Antibody Fv variants against a Rhodobacterales antitoxin-domain protein

The starting design is an antibody Fv with no well-defined position on its target in the predicted complex. That target is the antitoxin Xre/MbcA/ParS-like toxin-binding domain-containing protein from Rhodobacterales, possibly a single domain of it. All structures and outcomes here are computed rather than measured, with each effect taken from a comparison of predicted interfaces.

Target sequence: MDYRRCFAKRWRDFVCGNFRSPAHVAYVFDVDPKTAQNWWEGTNAPQGWVIARAISNEEIGPALIRHLGGQA

Starting design: VH: EVQLVQSGAEVKKPGASVKVSCKASGYSLTNSKMHWVRQAPGQGLEWIGGINPGDGETYYRRKFQGRVTMTADTSTSTVYMELSSLRSEDTAVYYCARYKFGLLRYEEDASYWGQGTLVTVSS VL: DVQVTQSPSSLSASVGDRVTITCRSSQSIYDSRNLVLYSWYLHKPGKAPQLLIYDLTYRASGVPDRFSGSGSGTDFTLTISSLQPEDFATYYCLQIYRRPWTFGQGTKVEIK

Numbering is sequential along each chain and follows no antibody scheme. Binder residues are labelled heavy or light, and all others belong to the target. Each mutant is made from the best design so far, called the parent, and compared with it.

Heavy L103F is a predicted improvement on the starting design and becomes the parent. With leucine at this CDR-H3 position, the Fv cannot be placed reliably. The phenylalanine settles against Phe14, Asn18, Phe19, Glu59, Ile60 and Ala63 of the target. Much of that patch is hydrophobic, and a large aromatic ring probably fills it more fully than leucine can, giving the loop an anchor.

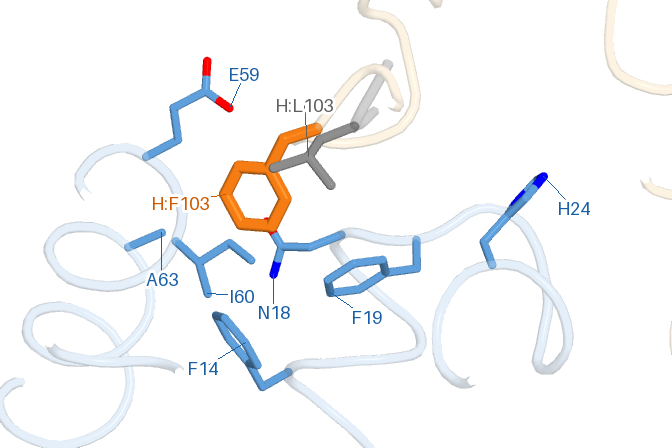
Heavy L103F, with the old side chain gray, the new one orange, and target Phe14, Asn18, Phe19, His24, Glu59, Ile60 and Ala63 blue. Each close-up shows one of several predicted models, with close polar atoms joined by dashes; the text counts only contacts that most of the models share.

Heavy Y59F makes little difference to predicted complex formation, and the parent stays. Either ring at this CDR-H2 position only grazes Asp30, so the tyrosine hydroxyl appears dispensable. A backbone hydrogen bond between heavy Leu104 and target Asn18 disappears without evident cost.

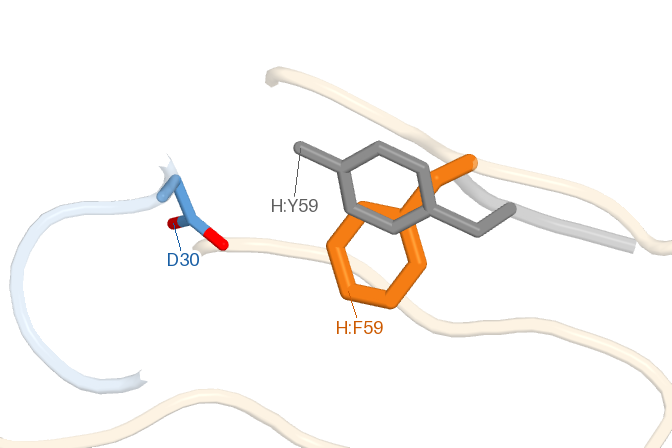
Heavy Y59F beside target Asp30.

Predicted affinity following heavy R105G with light Y54L and Y97T turns out far lower. In the parent, heavy Arg105 hydrogen-bonds to the backbone of Cys16 and Asn18, light Tyr97 rests on Ala23 and Pro33, and light Tyr54, in the framework, brushes Arg20. The mutant has no dependable placement. Glycine may loosen CDR-H3 while threonine covers less surface than tyrosine, but the effects cannot be separated.

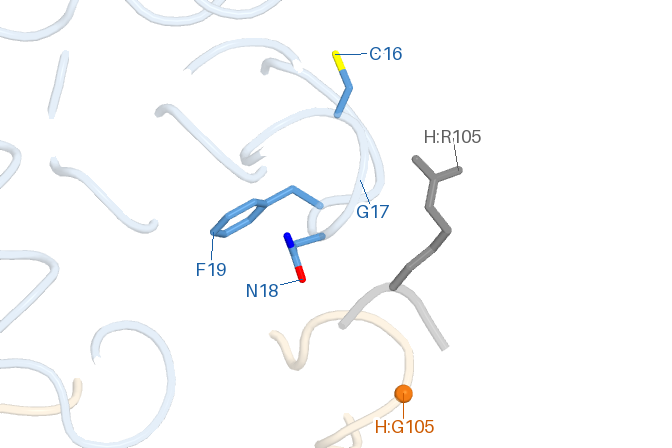
Heavy R105G laid onto the parent's pose, with target Cys16, Gly17, Asn18 and Phe19.

Heavy F101P with light D55L and W101N is modelled as an improvement, and all three mutations carry forward. Heavy Pro101 meets His24, Tyr27 and Val28 as the phenylalanine did, and may stiffen CDR-H3. Light Leu55 lies against Arg20 and His24, giving up the aspartate's salt bridge and hydrogen bond, while light Asn101 loses the tryptophan's contact with Tyr27. Elsewhere, heavy Tyr99 gains packing and a backbone hydrogen bond with Tyr27, and the backbone of heavy Arg105 bonds to Arg20, although heavy Asp109 loses its salt bridge there. No single mutation can be credited.

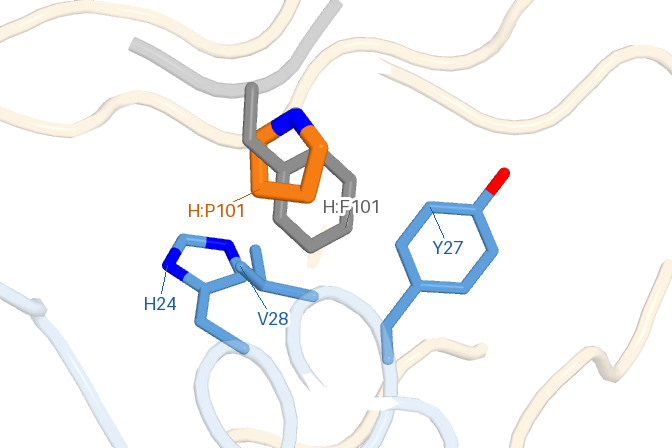
Heavy F101P with target His24, Tyr27 and Val28.

Heavy F103K with light L37Y and L55D brings a large loss in predicted complex formation. Heavy Lys103 retains only Glu59 and Ile60 from the patch the ring occupied, and the Fv shifts on the target. Light Tyr37 loses the leucine's hold on Ala23 and Tyr27, while light Asp55 recovers its salt bridge to Arg20. Putting a charge into a largely hydrophobic site is a likely cause, though the bulkier residue at light 37 may contribute.

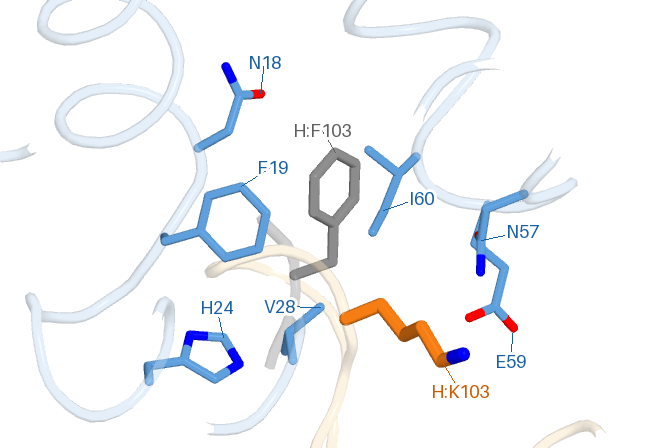
Heavy F103K with target Asn18, Phe19, His24, Val28, Asn57, Glu59 and Ile60.

Computed affinity after heavy E108V with light Y58Q and Y97H is much lower. In the parent, light Tyr58 leans on Arg20, heavy Glu108 just reaches the same arginine, and light Tyr97 covers Pro33. The mutant finds no settled orientation. Losing two tyrosine faces and a negative charge near Arg20 could account for this, in unknown proportions.

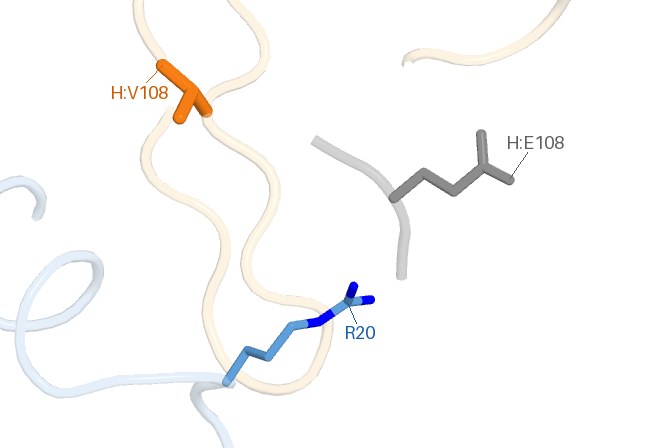
Heavy E108V laid onto the parent's pose, near target Arg20.

Heavy Y99M is a large predicted regression from the parent. The tyrosine in CDR-H3 lies against target Tyr27 and makes a backbone hydrogen bond to it, whereas with methionine the whole placement becomes uncertain. A flexible hydrophobic chain seems a poor substitute for the flat, rigid ring.

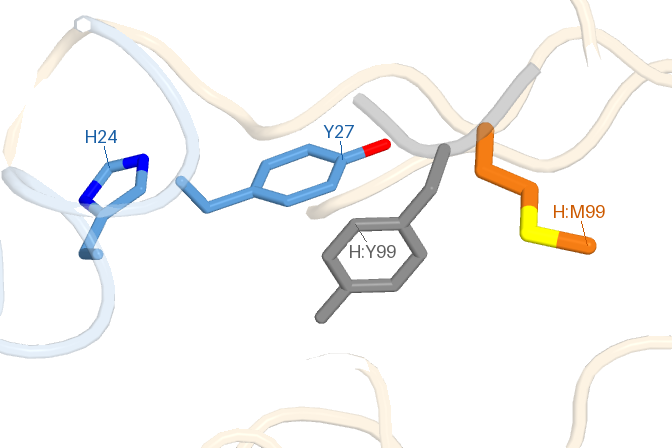
Heavy Y99M with target His24 and Tyr27.

For heavy R105H with light Y54Q and Y58E, the modelled consequence is a severe loss in complex formation. All three parent residues lie near Arg20: heavy Arg105 makes hydrogen bonds with Cys16, Asn18 and Arg20, light Tyr58 presses against the arginine, and light Tyr54 skims it. No reliable complex emerges for the mutant. Even a glutamate that could complement the arginine's charge does not rescue the combination.

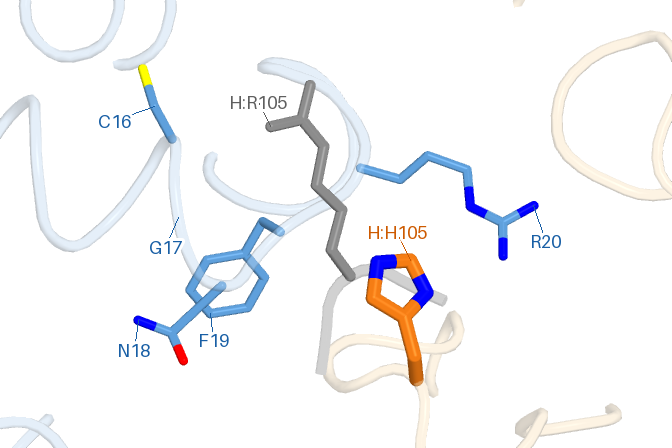
Heavy R105H laid onto the parent's pose, with target Cys16 through Arg20.

Predicted affinity following heavy Y99W turns out far lower. The tyrosine's contacts with Tyr27 again give way to an ill-defined complex. Aromatic character alone is apparently insufficient here. The indole may be too large, or the site may need the hydroxyl that both tryptophan and methionine lack.

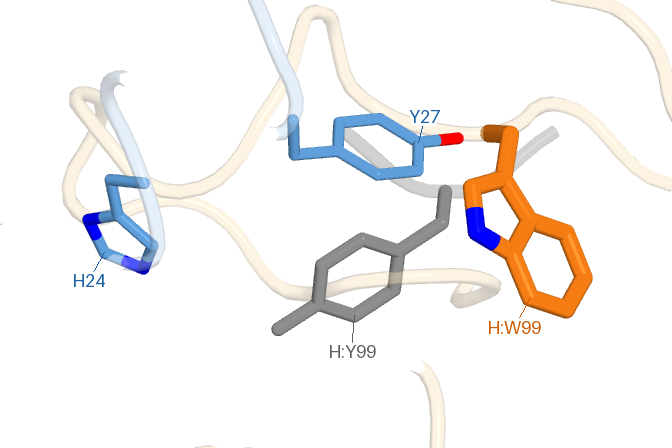
Heavy Y99W laid onto the parent's pose, with target His24 and Tyr27.

Heavy K33V with light S32Y and R98W is a steep computed regression. In the parent, heavy Lys33 forms a salt bridge with Asp30 and bonds to the backbone of Tyr27, light Ser32 hydrogen-bonds to Gln37, and light Arg98 pairs with Asp32. The mutant cannot be positioned with any certainty. Its new side chains can form neither salt bridge, and tyrosine may crowd the serine's site, but the blame cannot be assigned to one change.

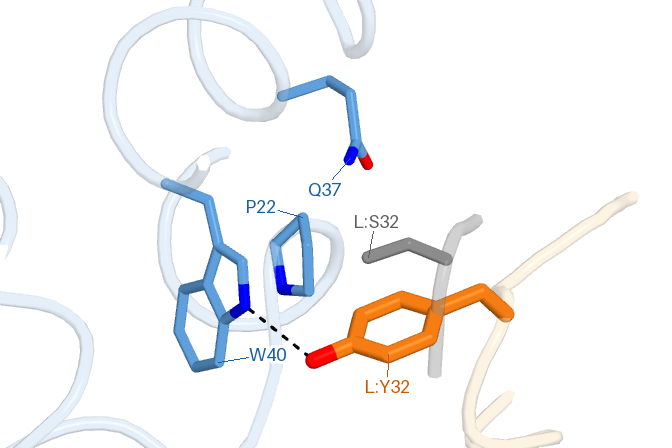
Light S32Y with target Pro22, Gln37 and Trp40.

Heavy R105K with light R33K and L35N leaves predicted complex formation about the same and is not kept. Heavy Lys105 preserves the arginine's hydrogen bonds with Cys16, Asn18 and Arg20, suggesting that either long, basic residue can serve. In CDR-L1, light Lys33 gives up contacts with Arg20, Ser21, Pro22 and Trp40, and light Asn35 touches Pro22 where the leucine touched Ser21. Those losses may be unimportant, or offset by gains such as the returning backbone bond between heavy Leu104 and Asn18.

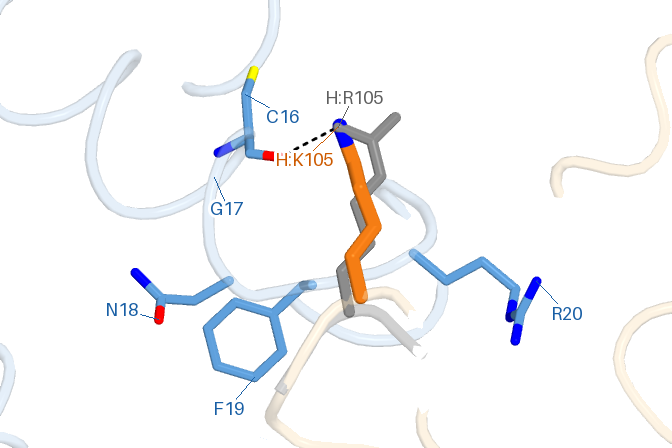
Heavy R105K alongside target Cys16 through Arg20.

Modelled affinity after light L55D, R98G and N101W is higher, and this mutant becomes the parent. Two of the mutations restore starting residues: light Asp55 exchanges the leucine's packing for a salt bridge with Arg20, and light Trw101 makes slight contact with Tyr27 where asparagine had no steady partner. Light Gly98 gives up the salt bridge to Asp32 and only grazes Tyr27 and Pro33, so that bridge appears inessential. Heavy Asp109 also regains its salt bridge to Arg20, and heavy Leu104 its backbone bond to Asn18, while heavy Tyr99 loses its hydrogen bond to Tyr27. Two carboxylates around Arg20 plausibly help, though none of the mutations is tested alone.

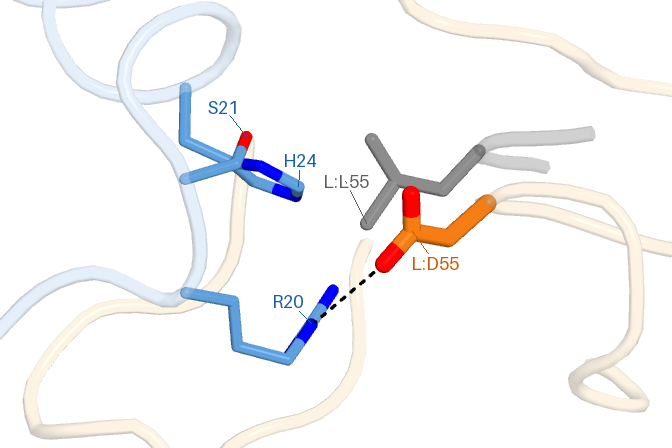
Light L55D with target Arg20, Ser21 and His24.

Heavy K33N is a predicted regression from the new parent. The lysine in CDR-H1 lies along Tyr27 and Asp30, bonding to the backbone of the first and forming a salt bridge with the second. Asparagine manages only a hydrogen bond to Asp30, probably because it lacks both the reach and the charge. Nearby, heavy Asn31 loses its contacts with Asn57 and Glu58.

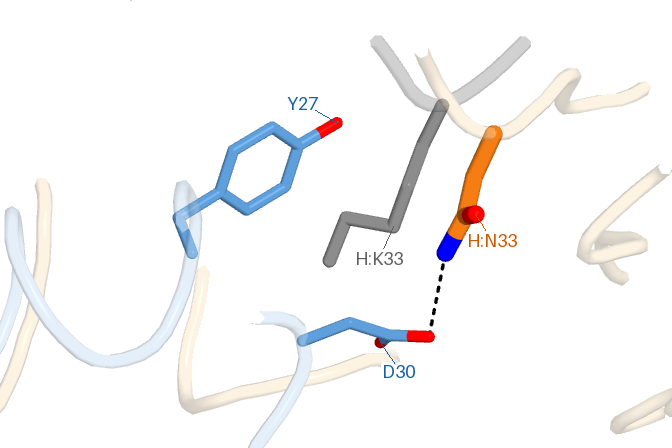
Heavy K33N with target Tyr27 and Asp30.

Heavy Y99M, made this time in the current parent, causes a large loss in computed complex formation. Methionine makes a backbone hydrogen bond to Tyr27 but does not reproduce the ring's packing, and heavy Asn31 again lets go of Asn57 and Glu58. Closer contact between light Trp101 and Tyr27 does not compensate. The preference for tyrosine therefore holds in two backgrounds.

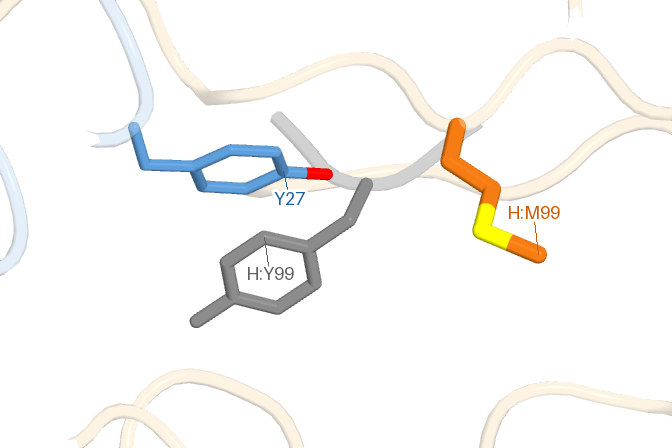
Heavy Y99M beside target Tyr27.

Predicted affinity following heavy N31T is essentially unchanged, and the parent is retained. The asparagine in CDR-H1 hydrogen-bonds with Asn57 and the backbone of Glu58, whereas threonine scarcely reaches Asn57. These bonds seem to contribute little, so their loss in other mutants may be a side effect more than a cause.

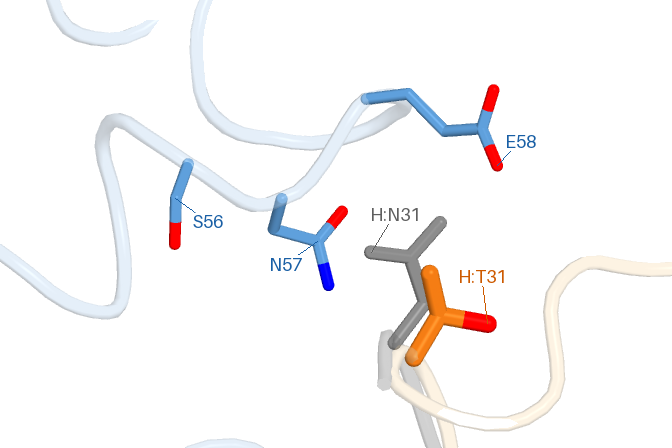
Heavy N31T with target Ser56, Asn57 and Glu58.

Light R99N is modelled as a major regression. The arginine in CDR-L3 forms a salt bridge with Asp30, which the shorter, neutral asparagine hardly contacts. Heavy Asn31 also loses its partners. Taken with heavy K33N, this suggests that Asp30 is best met by a positive charge from each chain.

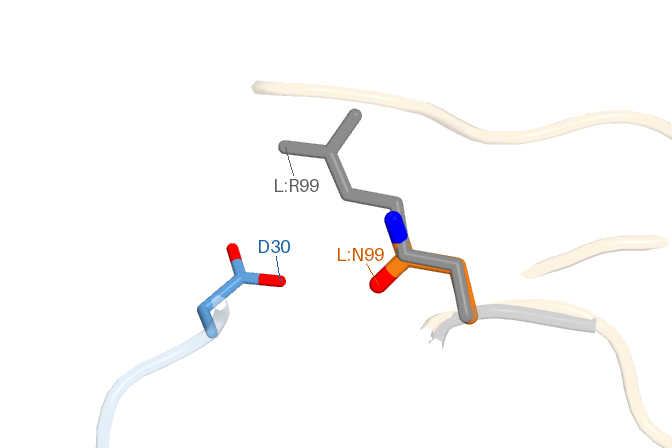
Light R99N beside target Asp30.

Heavy S28H and N31Y with light I96L produce a loss in predicted complex formation. Heavy His28 stays at the fringe of Glu58 like the serine, heavy Tyr31 rests on Asn57 and Glu58 without the asparagine's hydrogen bonds, and light Leu96 still meets Tyr27. Heavy Arg105 loses contact with Gly17. Similar losses are tolerated in heavy N31T, so the contacts do not explain this result.

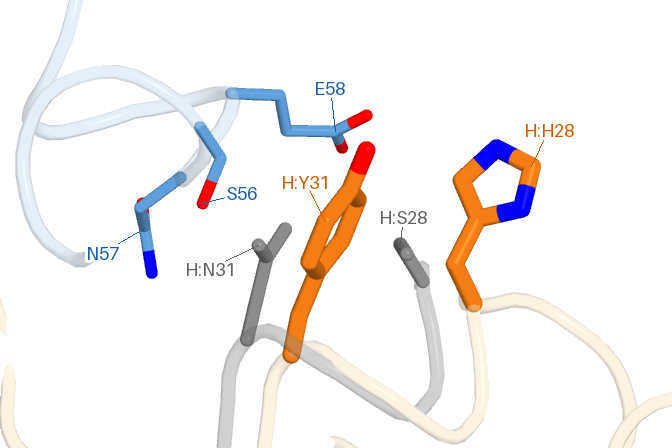
Heavy N31Y and S28H with target Ser56, Asn57 and Glu58.

Expected affinity after heavy P101Y with light N34L and Y97K is far lower. In the parent, heavy Pro101 fits against His24, Tyr27 and Val28, light Asn34 touches Pro22 and shares a backbone hydrogen bond with Ala23, and light Tyr97 covers Pro33. The mutant has no trustworthy placement. Phenylalanine was accommodated at heavy 101 earlier, so a ring there may not be the whole problem, and the light-chain changes could matter as much.

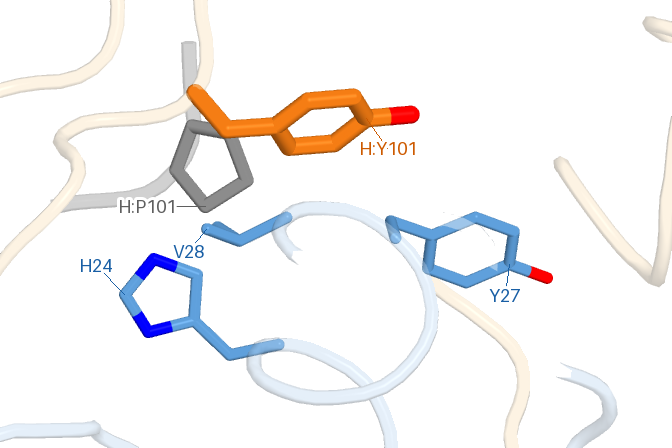
Heavy P101Y with target His24, Tyr27 and Val28.

The best design overall is the parent produced by light L55D, R98G and N101W. After the reversions, it differs from the start only by heavy F101P, heavy L103F and light R98G. It has a well-defined modelled interface and is predicted to bind far better than the starting design.

Final design: VH: EVQLVQSGAEVKKPGASVKVSCKASGYSLTNSKMHWVRQAPGQGLEWIGGINPGDGETYYRRKFQGRVTMTADTSTSTVYMELSSLRSEDTAVYYCARYKPGFLRYEEDASYWGQGTLVTVSS VL: DVQVTQSPSSLSASVGDRVTITCRSSQSIYDSRNLVLYSWYLHKPGKAPQLLIYDLTYRASGVPDRFSGSGSGTDFTLTISSLQPEDFATYYCLQIYGRPWTFGQGTKVEIK

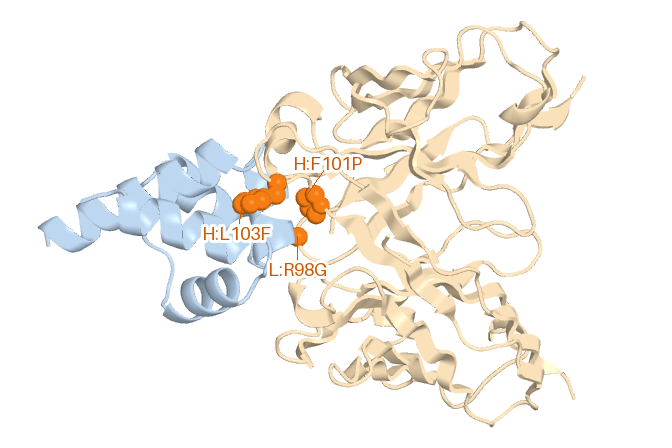
The whole final complex, with the target pale blue, the binder pale orange and the side chains that differ from the start as orange spheres.

The predictions favor a binder anchored by CDR-H3, with phenylalanine at heavy 103 in the hydrophobic patch around target Phe14, Phe19, Ile60 and Ala63. They also favor close packing around target Tyr27, particularly from tyrosine at heavy 99, accompanied in the best design by heavy Pro101, light Leu37 and light Ile96.

Around that core, the models prefer complementary charges. Target Asp30 calls for long, basic side chains at heavy 33 and light 99. Target Arg20 pairs with heavy Asp109 and light Asp55, although leucine at light 55 also features in an improved mutant. Arginine or lysine at heavy 105 maintains the hydrogen bonds along target Cys16 to Arg20. Heavy 31 and 59 tolerate the conservative changes tried, and light 98 does not appear to need a charge.

The clearest changes to avoid are methionine or tryptophan at heavy 99, a return to leucine at heavy 103, and short, neutral replacements for the basic residues facing Asp30. With less certainty, because they occur only in combinations, the predictions also disfavor lysine at heavy 103, glycine or histidine at heavy 105, and replacing light Tyr58 or light Tyr97.